Target, a translation elongation factor EFG/EF2 domain-containing protein from Burkholderiales: MNQDQLLANWTLQKTSHNHYVLSTAHEVEFEFKGRYGHPSSYAFVKLRAEPAAELNFSVAVEWPEEFNAEYALRIQHTVAEAVVDGLIASPNTNPYRGCHVRLIGFRWDSIGGSEAAVARATSKAIELLREQAHWVFSDGHYRVYESSAD

Starting binder, a nanobody: QVQLVESGGGLAKPGGSLRLSCVATGTIVSINKMGWYRQAPGKDRELVAEIFRGGSTNYADSVKGRFTISRDDAKNAVYLQMSDLKSEDTAVYYCNILVLPQSGNTYSLYDYWGQGTRVTVSS

A model of the two together, with the target as the first chain:
Amino acid sequence: MNQDQLLANWTLQKTSHNHYVLSTAHEVEFEFKGRYGHPSSYAFVKLRAEPAAELNFSVAVEWPEEFNAEYALRIQHTVAEAVVDGLIASPNTNPYRGCHVRLIGFRWDSIGGSEAAVARATSKAIELLREQAHWVFSDGHYRVYESSAD
Amino acid sequence: QVQLVESGGGLAKPGGSLRLSCVATGTIVSINKMGWYRQAPGKDRELVAEIFRGGSTNYADSVKGRFTISRDDAKNAVYLQMSDLKSEDTAVYYCNILVLPQSGNTYSLYDYWGQGTRVTVSS
Repeated sequence: MNQDQLLANWTLQKTSHNHYVLSTAHEVEFEFKGRYGHPSSYAFVKLRAEPAAELNFSVAVEWPEEFNAEYALRIQHTVAEAVVDGLIASPNTNPYRGCHVRLIGFRWDSIGGSEAAVARATSKAIELLREQAHWVFSDGHYRVYESSAD
Repeated sequence: QVQLVESGGGLAKPGGSLRLSCVATGTIVSINKMGWYRQAPGKDRELVAEIFRGGSTNYADSVKGRFTISRDDAKNAVYLQMSDLKSEDTAVYYCNILVLPQSGNTYSLYDYWGQGTRVTVSS
């Protein structure tokens, strides 16, 4: 690694470090109940957030028996994306990177359930997490990774 | 693992144009944010432009109206169209992405940075 690359890496470690860190564990849940029998009319998620150095998400529920593995993975990705999008919401806000979020509750309706309903319920739960939990501002660093040619 | 391939840098004349590209490959669930930073000799790295999932953008004041960022989620790519280039745009340009890769039931959010592509604007 030449001197230009070493300097660039050093500078990268000093940028984009302002963020919020969760100070104590917090649980949120959201139940969307629309009109019974309509598509995308039901979803329920329960999330537990715990303080952490870096944002991560994990699944701690069993999926409904009617989900095959592919569909369960698709729903899991939908929840993960909504969690991240809610915590890193816009260029105008500091990111909420100092937490580990676990999906700890999930309910499904075979008629009203959908990816869209799950995404909506997750986004609302994350809005509640940002509003209700106690967050501390940090100007610390988070992990930075380089791409390599190899 | 996630790999970034940057391209499109080089030499330009004042008033000219260049288009930077950055393509991410690997085990990627989604890319929350993509962007470009630059570092001129003797200066700190600065944000040039960034684009979020959903299309929200942010630009440095020095490039507003001249540069346009865009993303193609089907290709996991981000582009910076640079127009009306000036000598002060001379810098190494770095691609940055905020990625949600998967490992089992766990998802960790990572910032990845390219090795940089040099842009030189001179007559």

The site centres on a target helix bearing H77, A80, E81, V84 and D85. The binder's CDR1 and CDR2 meet this helix and the following loop, while CDR3 also pairs backbones with target residues L55, F57 and V59. Numbering is sequential along each chain, not by an antibody scheme. Every structure and binding effect here is computed, not measured.

## Candidate 1

Does G54R raise binding? Prediction: it doesn't; binding is flat.

In CDR2, arginine replaces a non-contacting glycine and forms a salt bridge with target D85. Binder R53 already pairs with that aspartate, so another positive charge may add little. The starting design stays.

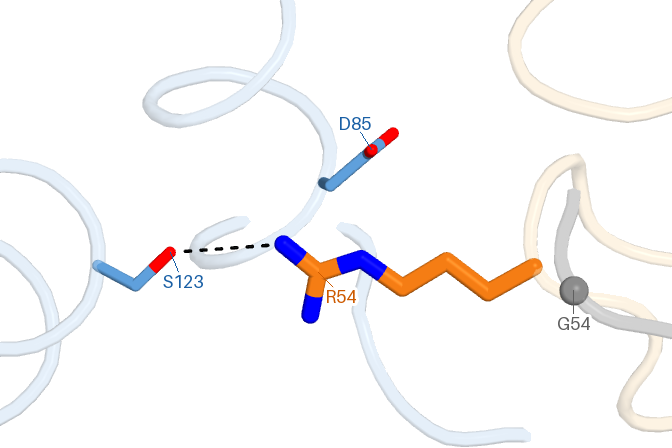
G54R near target D85 and S123, with old side chains gray, new ones orange and target residues blue. Each close-up shows one of several predicted models, with close polar atoms joined by dashes; the text follows the consensus of the predictions, so the two can differ.

## Candidate 2

Is N32Y + L109F + D111T an upgrade over the best design so far? Prediction: no, a downgrade.

In CDR1, tyrosine loses asparagine's hydrogen bond to target D85. In CDR3, F109 loses the backbone bond to target L55, and uncharged T111 gives up the salt bridge to target R97. The binder shifts, and no single edit can be blamed.

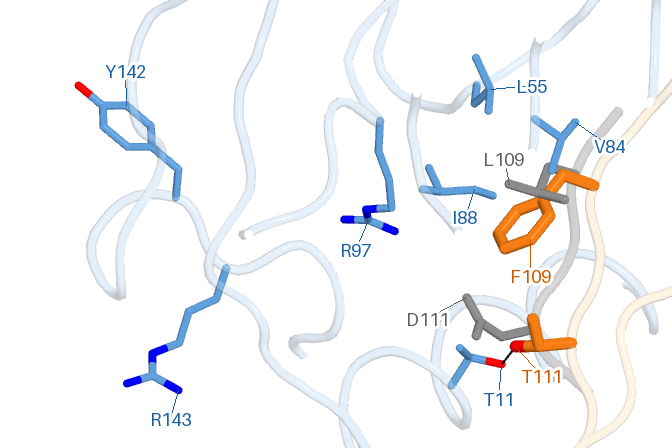
L109F + D111T near target L55, I88 and R97.

## Candidate 3

Does S30K + N58Q + L109G give tighter, looser or the same binding? Prediction: much looser.

The complex cannot be modelled reliably. Before, S30 touched target E81, N58 touched target P91, and L109 lay against target L55 and I88. Glycine removes that hydrophobic side chain, a plausible but unisolated cause.

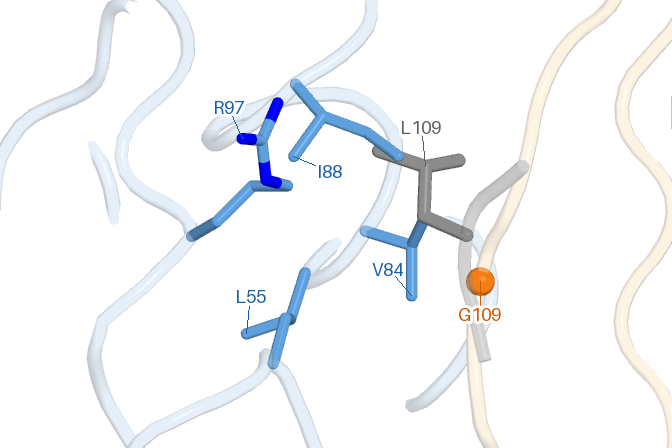
L109G near target L55, V84 and I88.

## Candidate 4

Is N105T + S108P + Y110V likely to make the binder stickier? Prediction: yes, likely stickier.

Within CDR3, T105 keeps the backbone bond to target V59, P108 only grazes the target, as serine did, and V110 gives up contact with target Y145. Elsewhere, binder N32 gains a hydrogen bond to target I88's backbone. Proline and the branched residues may stiffen the loop. All three carry forward.

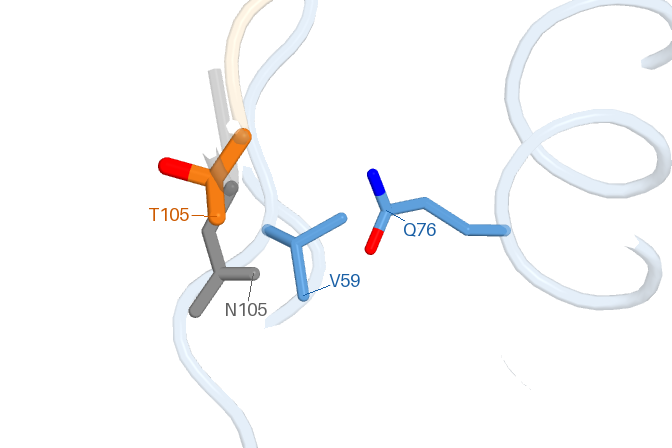
N105T near target V59 and Q76.

## Candidate 5

Is Q102L + T105Y + Y107V an upgrade? Prediction: no, a large downgrade.

No dependable placement emerges. Binder Y107 had lain against target F57 and A80 and hydrogen-bonded to target Q76 and H77, a double role valine cannot fill. Leucine likewise cannot replace Q102's bond to target H77, and Y105 adds bulk beside target V59.

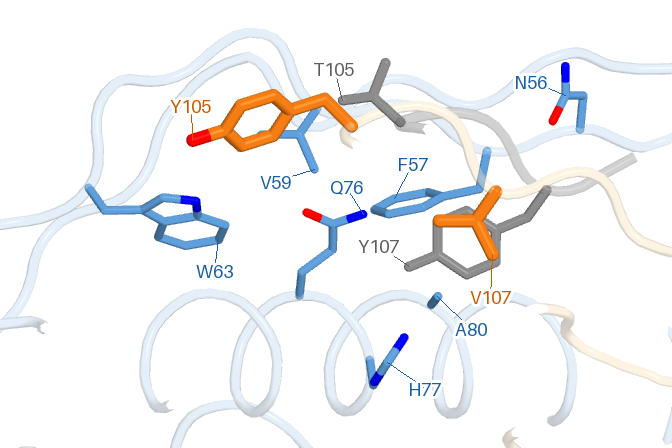
Y107V + T105Y near target F57, V59, Q76 and H77.

## Candidate 6

Is the interaction likely to be reinforced by I31A + Q102E + P108R? Prediction: no, likely undermined severely.

E102 loses the hydrogen bond to target H77, while R108 reaches target Y145. Binder position 31 makes no lasting contact either way, but its neighbours S30 and N32 lose contacts, so isoleucine may support CDR1 from within.

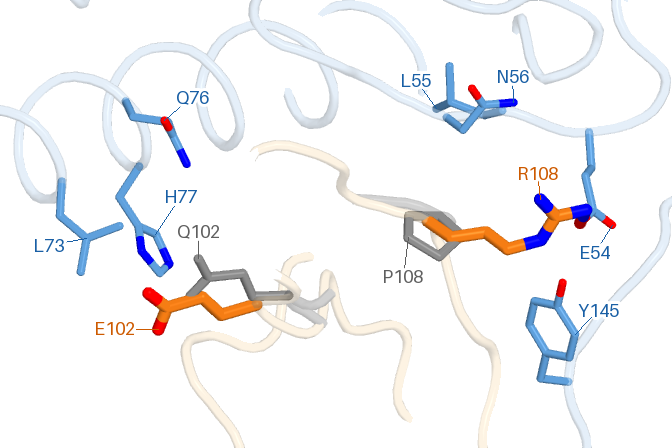
P108R + Q102E near target N56, H77 and Y145.

## Candidate 7

Does S30Y + Q102S + T106V raise binding? Prediction: it doesn't; it lowers it sharply.

Y30 spreads along the target helix and hydrogen-bonds to its D85. However, the shorter S102 no longer reaches target H77, and V106 only brushes target S58, where threonine rested. Added contact in CDR1 apparently does not rescue this combination.

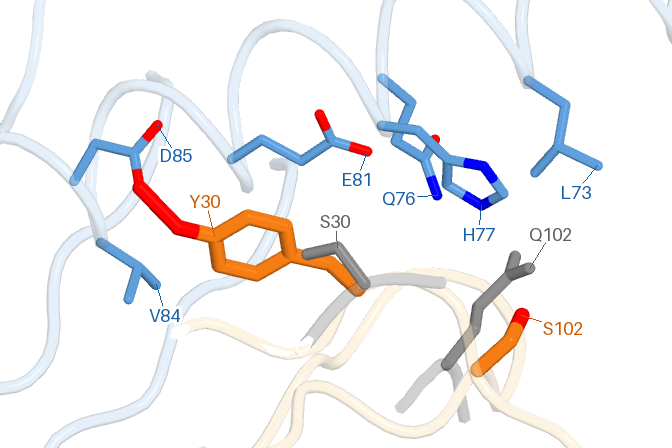
S30Y + Q102S near target H77, E81 and D85.

## Candidate 8

Is P108N an upgrade over the best design so far? Prediction: no, a downgrade.

Both residues merely skim target L55 and N56. Yet binder T106 loses contact with target S58, and Y107 loses its backbone bond to target N56. This suggests proline helps by shaping the neighbouring backbone.

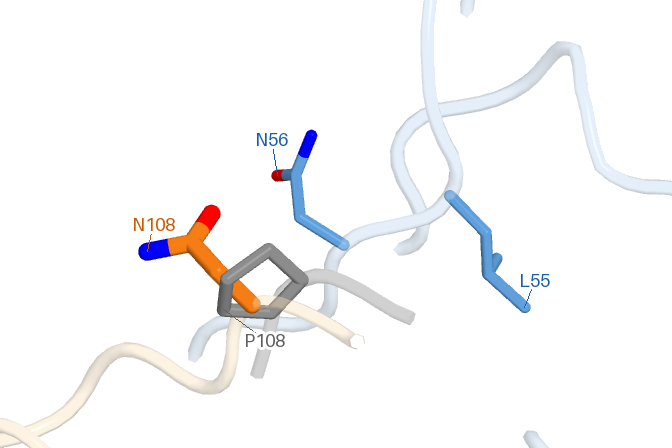
P108N beside target L55 and N56.

## Candidate 9

Does N32H + P108S + V110Y give tighter, looser or the same binding? Prediction: looser.

H32 keeps the hydrogen bond to target D85 and trades target I88 for E81. The other edits restore starting residues: Y110 regains target Y145, and with proline gone, binder Y107 again loses its bond to target N56.

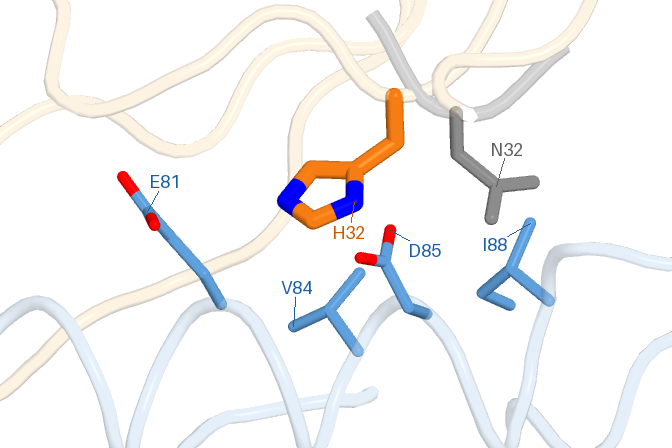
N32H near target E81, V84, D85 and I88.

## Candidate 10

Is P108G likely to make the binder stickier? Prediction: no, likely less sticky.

Position 108 still hardly meets the target. Binder L109 regains target I88, but N32 and L98 lose interactions with it. Glycine's flexibility may unsettle a loop that proline holds in shape.

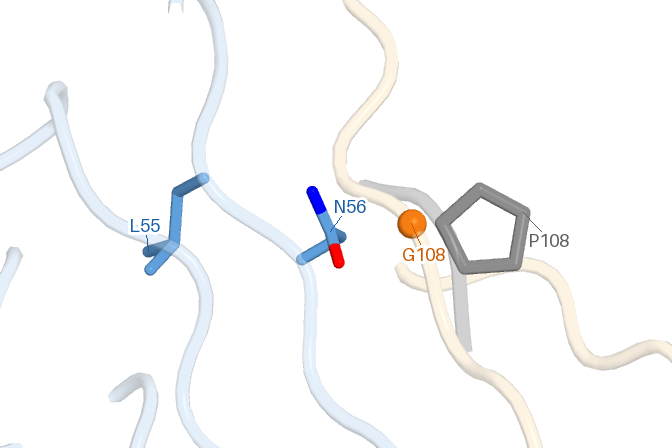
P108G beside target L55 and N56.

## Candidate 11

Is V29G + Q102H + G104N an upgrade? Prediction: no, a large downgrade.

H102 touches target H77 and hydrogen-bonds to target E81, but G29 loses valine's contact with H77. N104 loses glycine's backbone bond to target Q76, and binder T105 unpairs from target V59. The CDR3 tip may need glycine's freedom to turn.

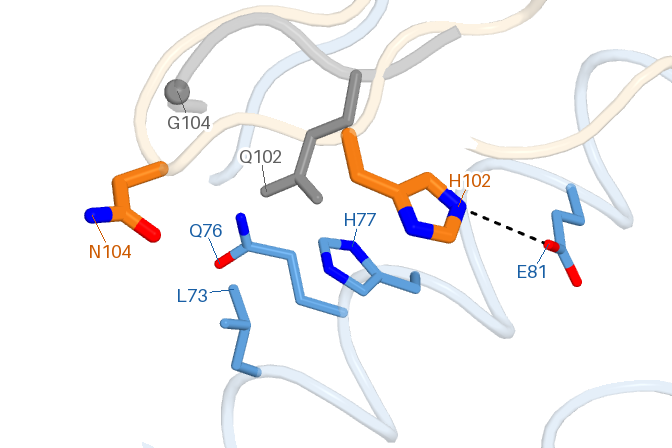
Q102H + G104N near target Q76, H77 and E81.

## Candidate 12

Is the interaction likely to be reinforced by N32H + T105S + P108I? Prediction: no, likely undermined.

H32 again bonds to target D85, while S105 loses the backbone bond to target V59. I108 gains contact with target E54 and N56, but binder Y107's bond to N56 disappears. Again, the CDR3 backbone pairing appears to fray.

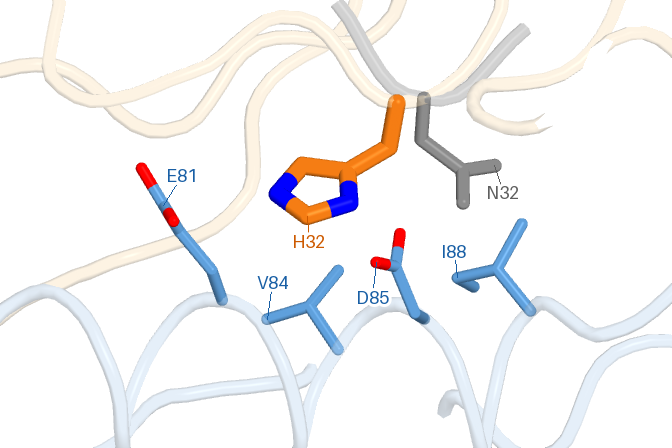
N32H near target E81, V84, D85 and I88.

## Candidate 13

Does N32H alone raise binding? Prediction: it does.

Histidine gives up target I88 but keeps the bond to target D85 and lies against E81 and V84. Binder V29, R53 and L109 also gain contacts. A compact polar ring seems to suit this acidic patch, implying that the accompanying edits caused the setbacks in candidates 9 and 12. N32H carries forward.

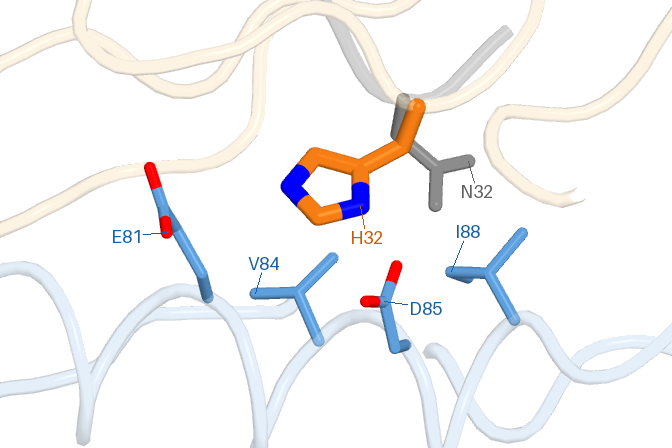
N32H near target E81, V84, D85 and I88.

## Candidate 14

Is L100Y + Y107W + D111N an upgrade over the best design so far? Prediction: no, a large downgrade.

The binder's position becomes uncertain. L100 had fitted against target A80, E81 and V84, where tyrosine may be too bulky. W107 lacks tyrosine's hydroxyl, and N111 lacks the charge that paired with target R97.

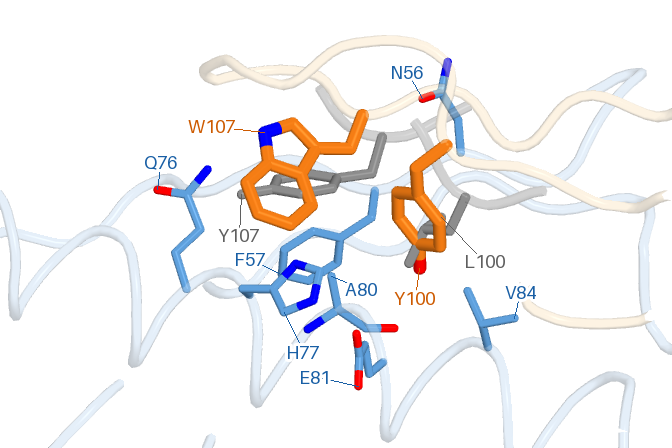
Y107W + L100Y near target F57, H77, A80 and V84.

## Candidate 15

Does L100F + Y107N + D111Y give tighter, looser or the same binding? Prediction: much looser.

Again no trustworthy complex forms. F100 adds bulk at the target helix, N107 removes the ring beside target F57, and Y111 removes the charge facing target R97. Their separate effects are unknown.

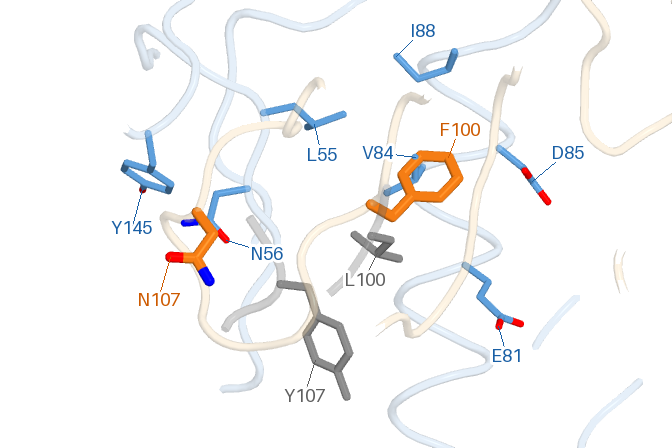
Y107N + L100F laid onto the earlier design's pose, near target L55, V84 and I88.

## Candidate 16

Is Q102H + T106M + L109Q likely to make the binder stickier? Prediction: no, likely far less sticky.

The modelled arrangement is unreliable. Q102 had bonded to target H77, and T106 had touched target S58. Polar glutamine probably suits the hydrophobic patch of target L55, V84 and I88 poorly compared with leucine.

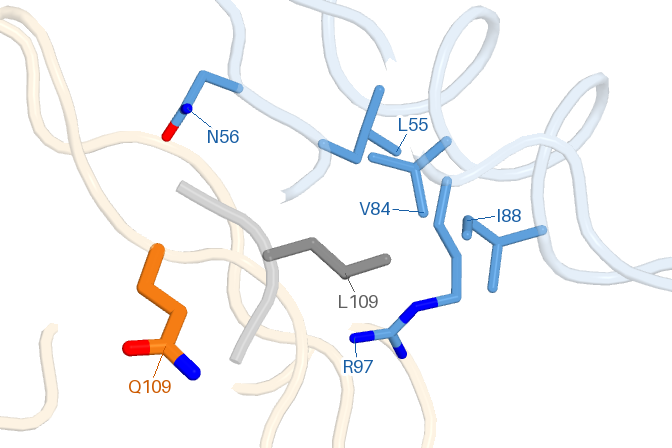
L109Q near target L55, V84 and I88.

## Candidate 17

Is D111H an upgrade? Prediction: no, a large downgrade.

The salt bridge to target R97 vanishes, and histidine finds no replacement partner. The binder moves, with F52, R53 and T106 losing contacts. This lone edit suggests that aspartate's negative charge anchors the binder.

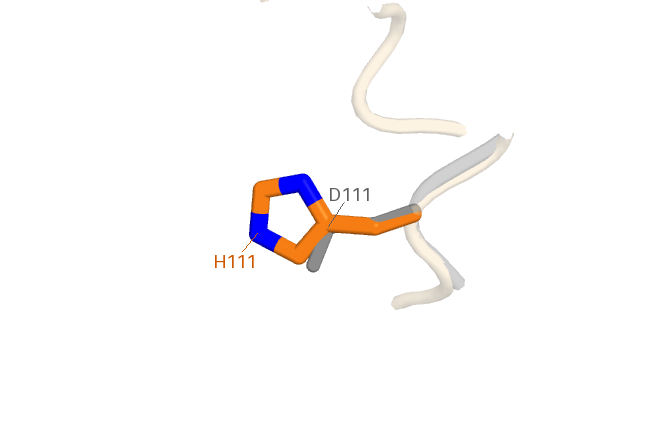
D111H, with the old binder laid onto the new pose and no target residue close enough to draw.

## Candidate 18

Is the interaction likely to be reinforced by G54R + V99A + P101R? Prediction: yes, likely reinforced.

R54 forms a salt bridge with target D85, and framework W113 gains contact with target T11. CDR3 positions 99 and 101 make no lasting contact before or after. Since G54R alone was neutral in the starting design, the contacts do not settle which edit helps. All three carry forward.

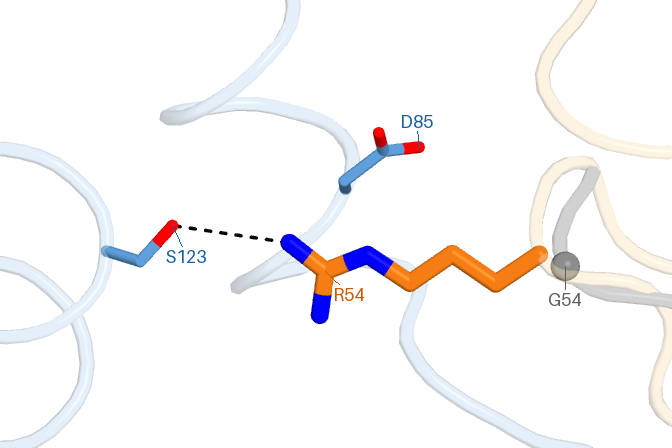
G54R near target D85 and S123.

## What the predictions favor

The best design overall, predicted to bind far better than the start and with a confidently modelled interface, carries N32H + G54R + V99A + P101R + N105T + S108P + Y110V.

Final binder: QVQLVESGGGLAKPGGSLRLSCVATGTIVSIHKMGWYRQAPGKDRELVAEIFRRGSTNYADSVKGRFTISRDDAKNAVYLQMSDLKSEDTAVYYCNILALRQSGTTYPLVDYWGQGTRVTVSS

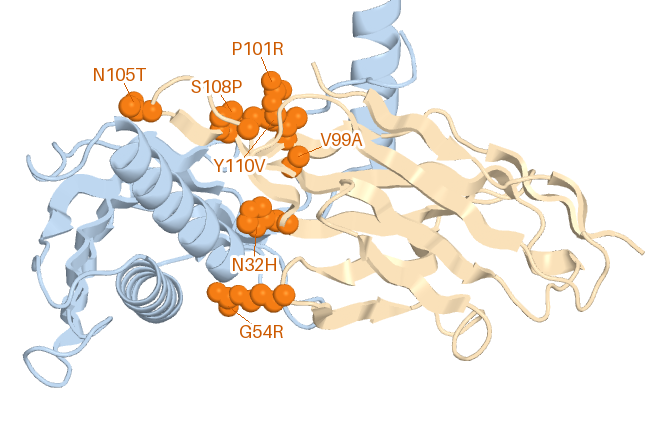
The final complex, target pale blue and binder pale orange, with changed side chains as orange spheres.

Single edits give the clearest guidance. The predictions favor aspartate at binder 111 opposite target R97, histidine at 32 against the target's acidic E81 and D85, and proline at 108, apparently to hold CDR3 along the target's L55 to V59 stretch. Binder R53 and R54 complement the same acidic patch.

Grouped edits more tentatively favor leucines at binder 100 and 109 for the hydrophobic surface around target V84, tyrosine at 107 between target F57 and the helix, and glutamine at 102 for target H77. They argue against bulky rings at 100, tiny or polar residues at 109, and trading CDR3's backbone pairing for extra side-chain contact.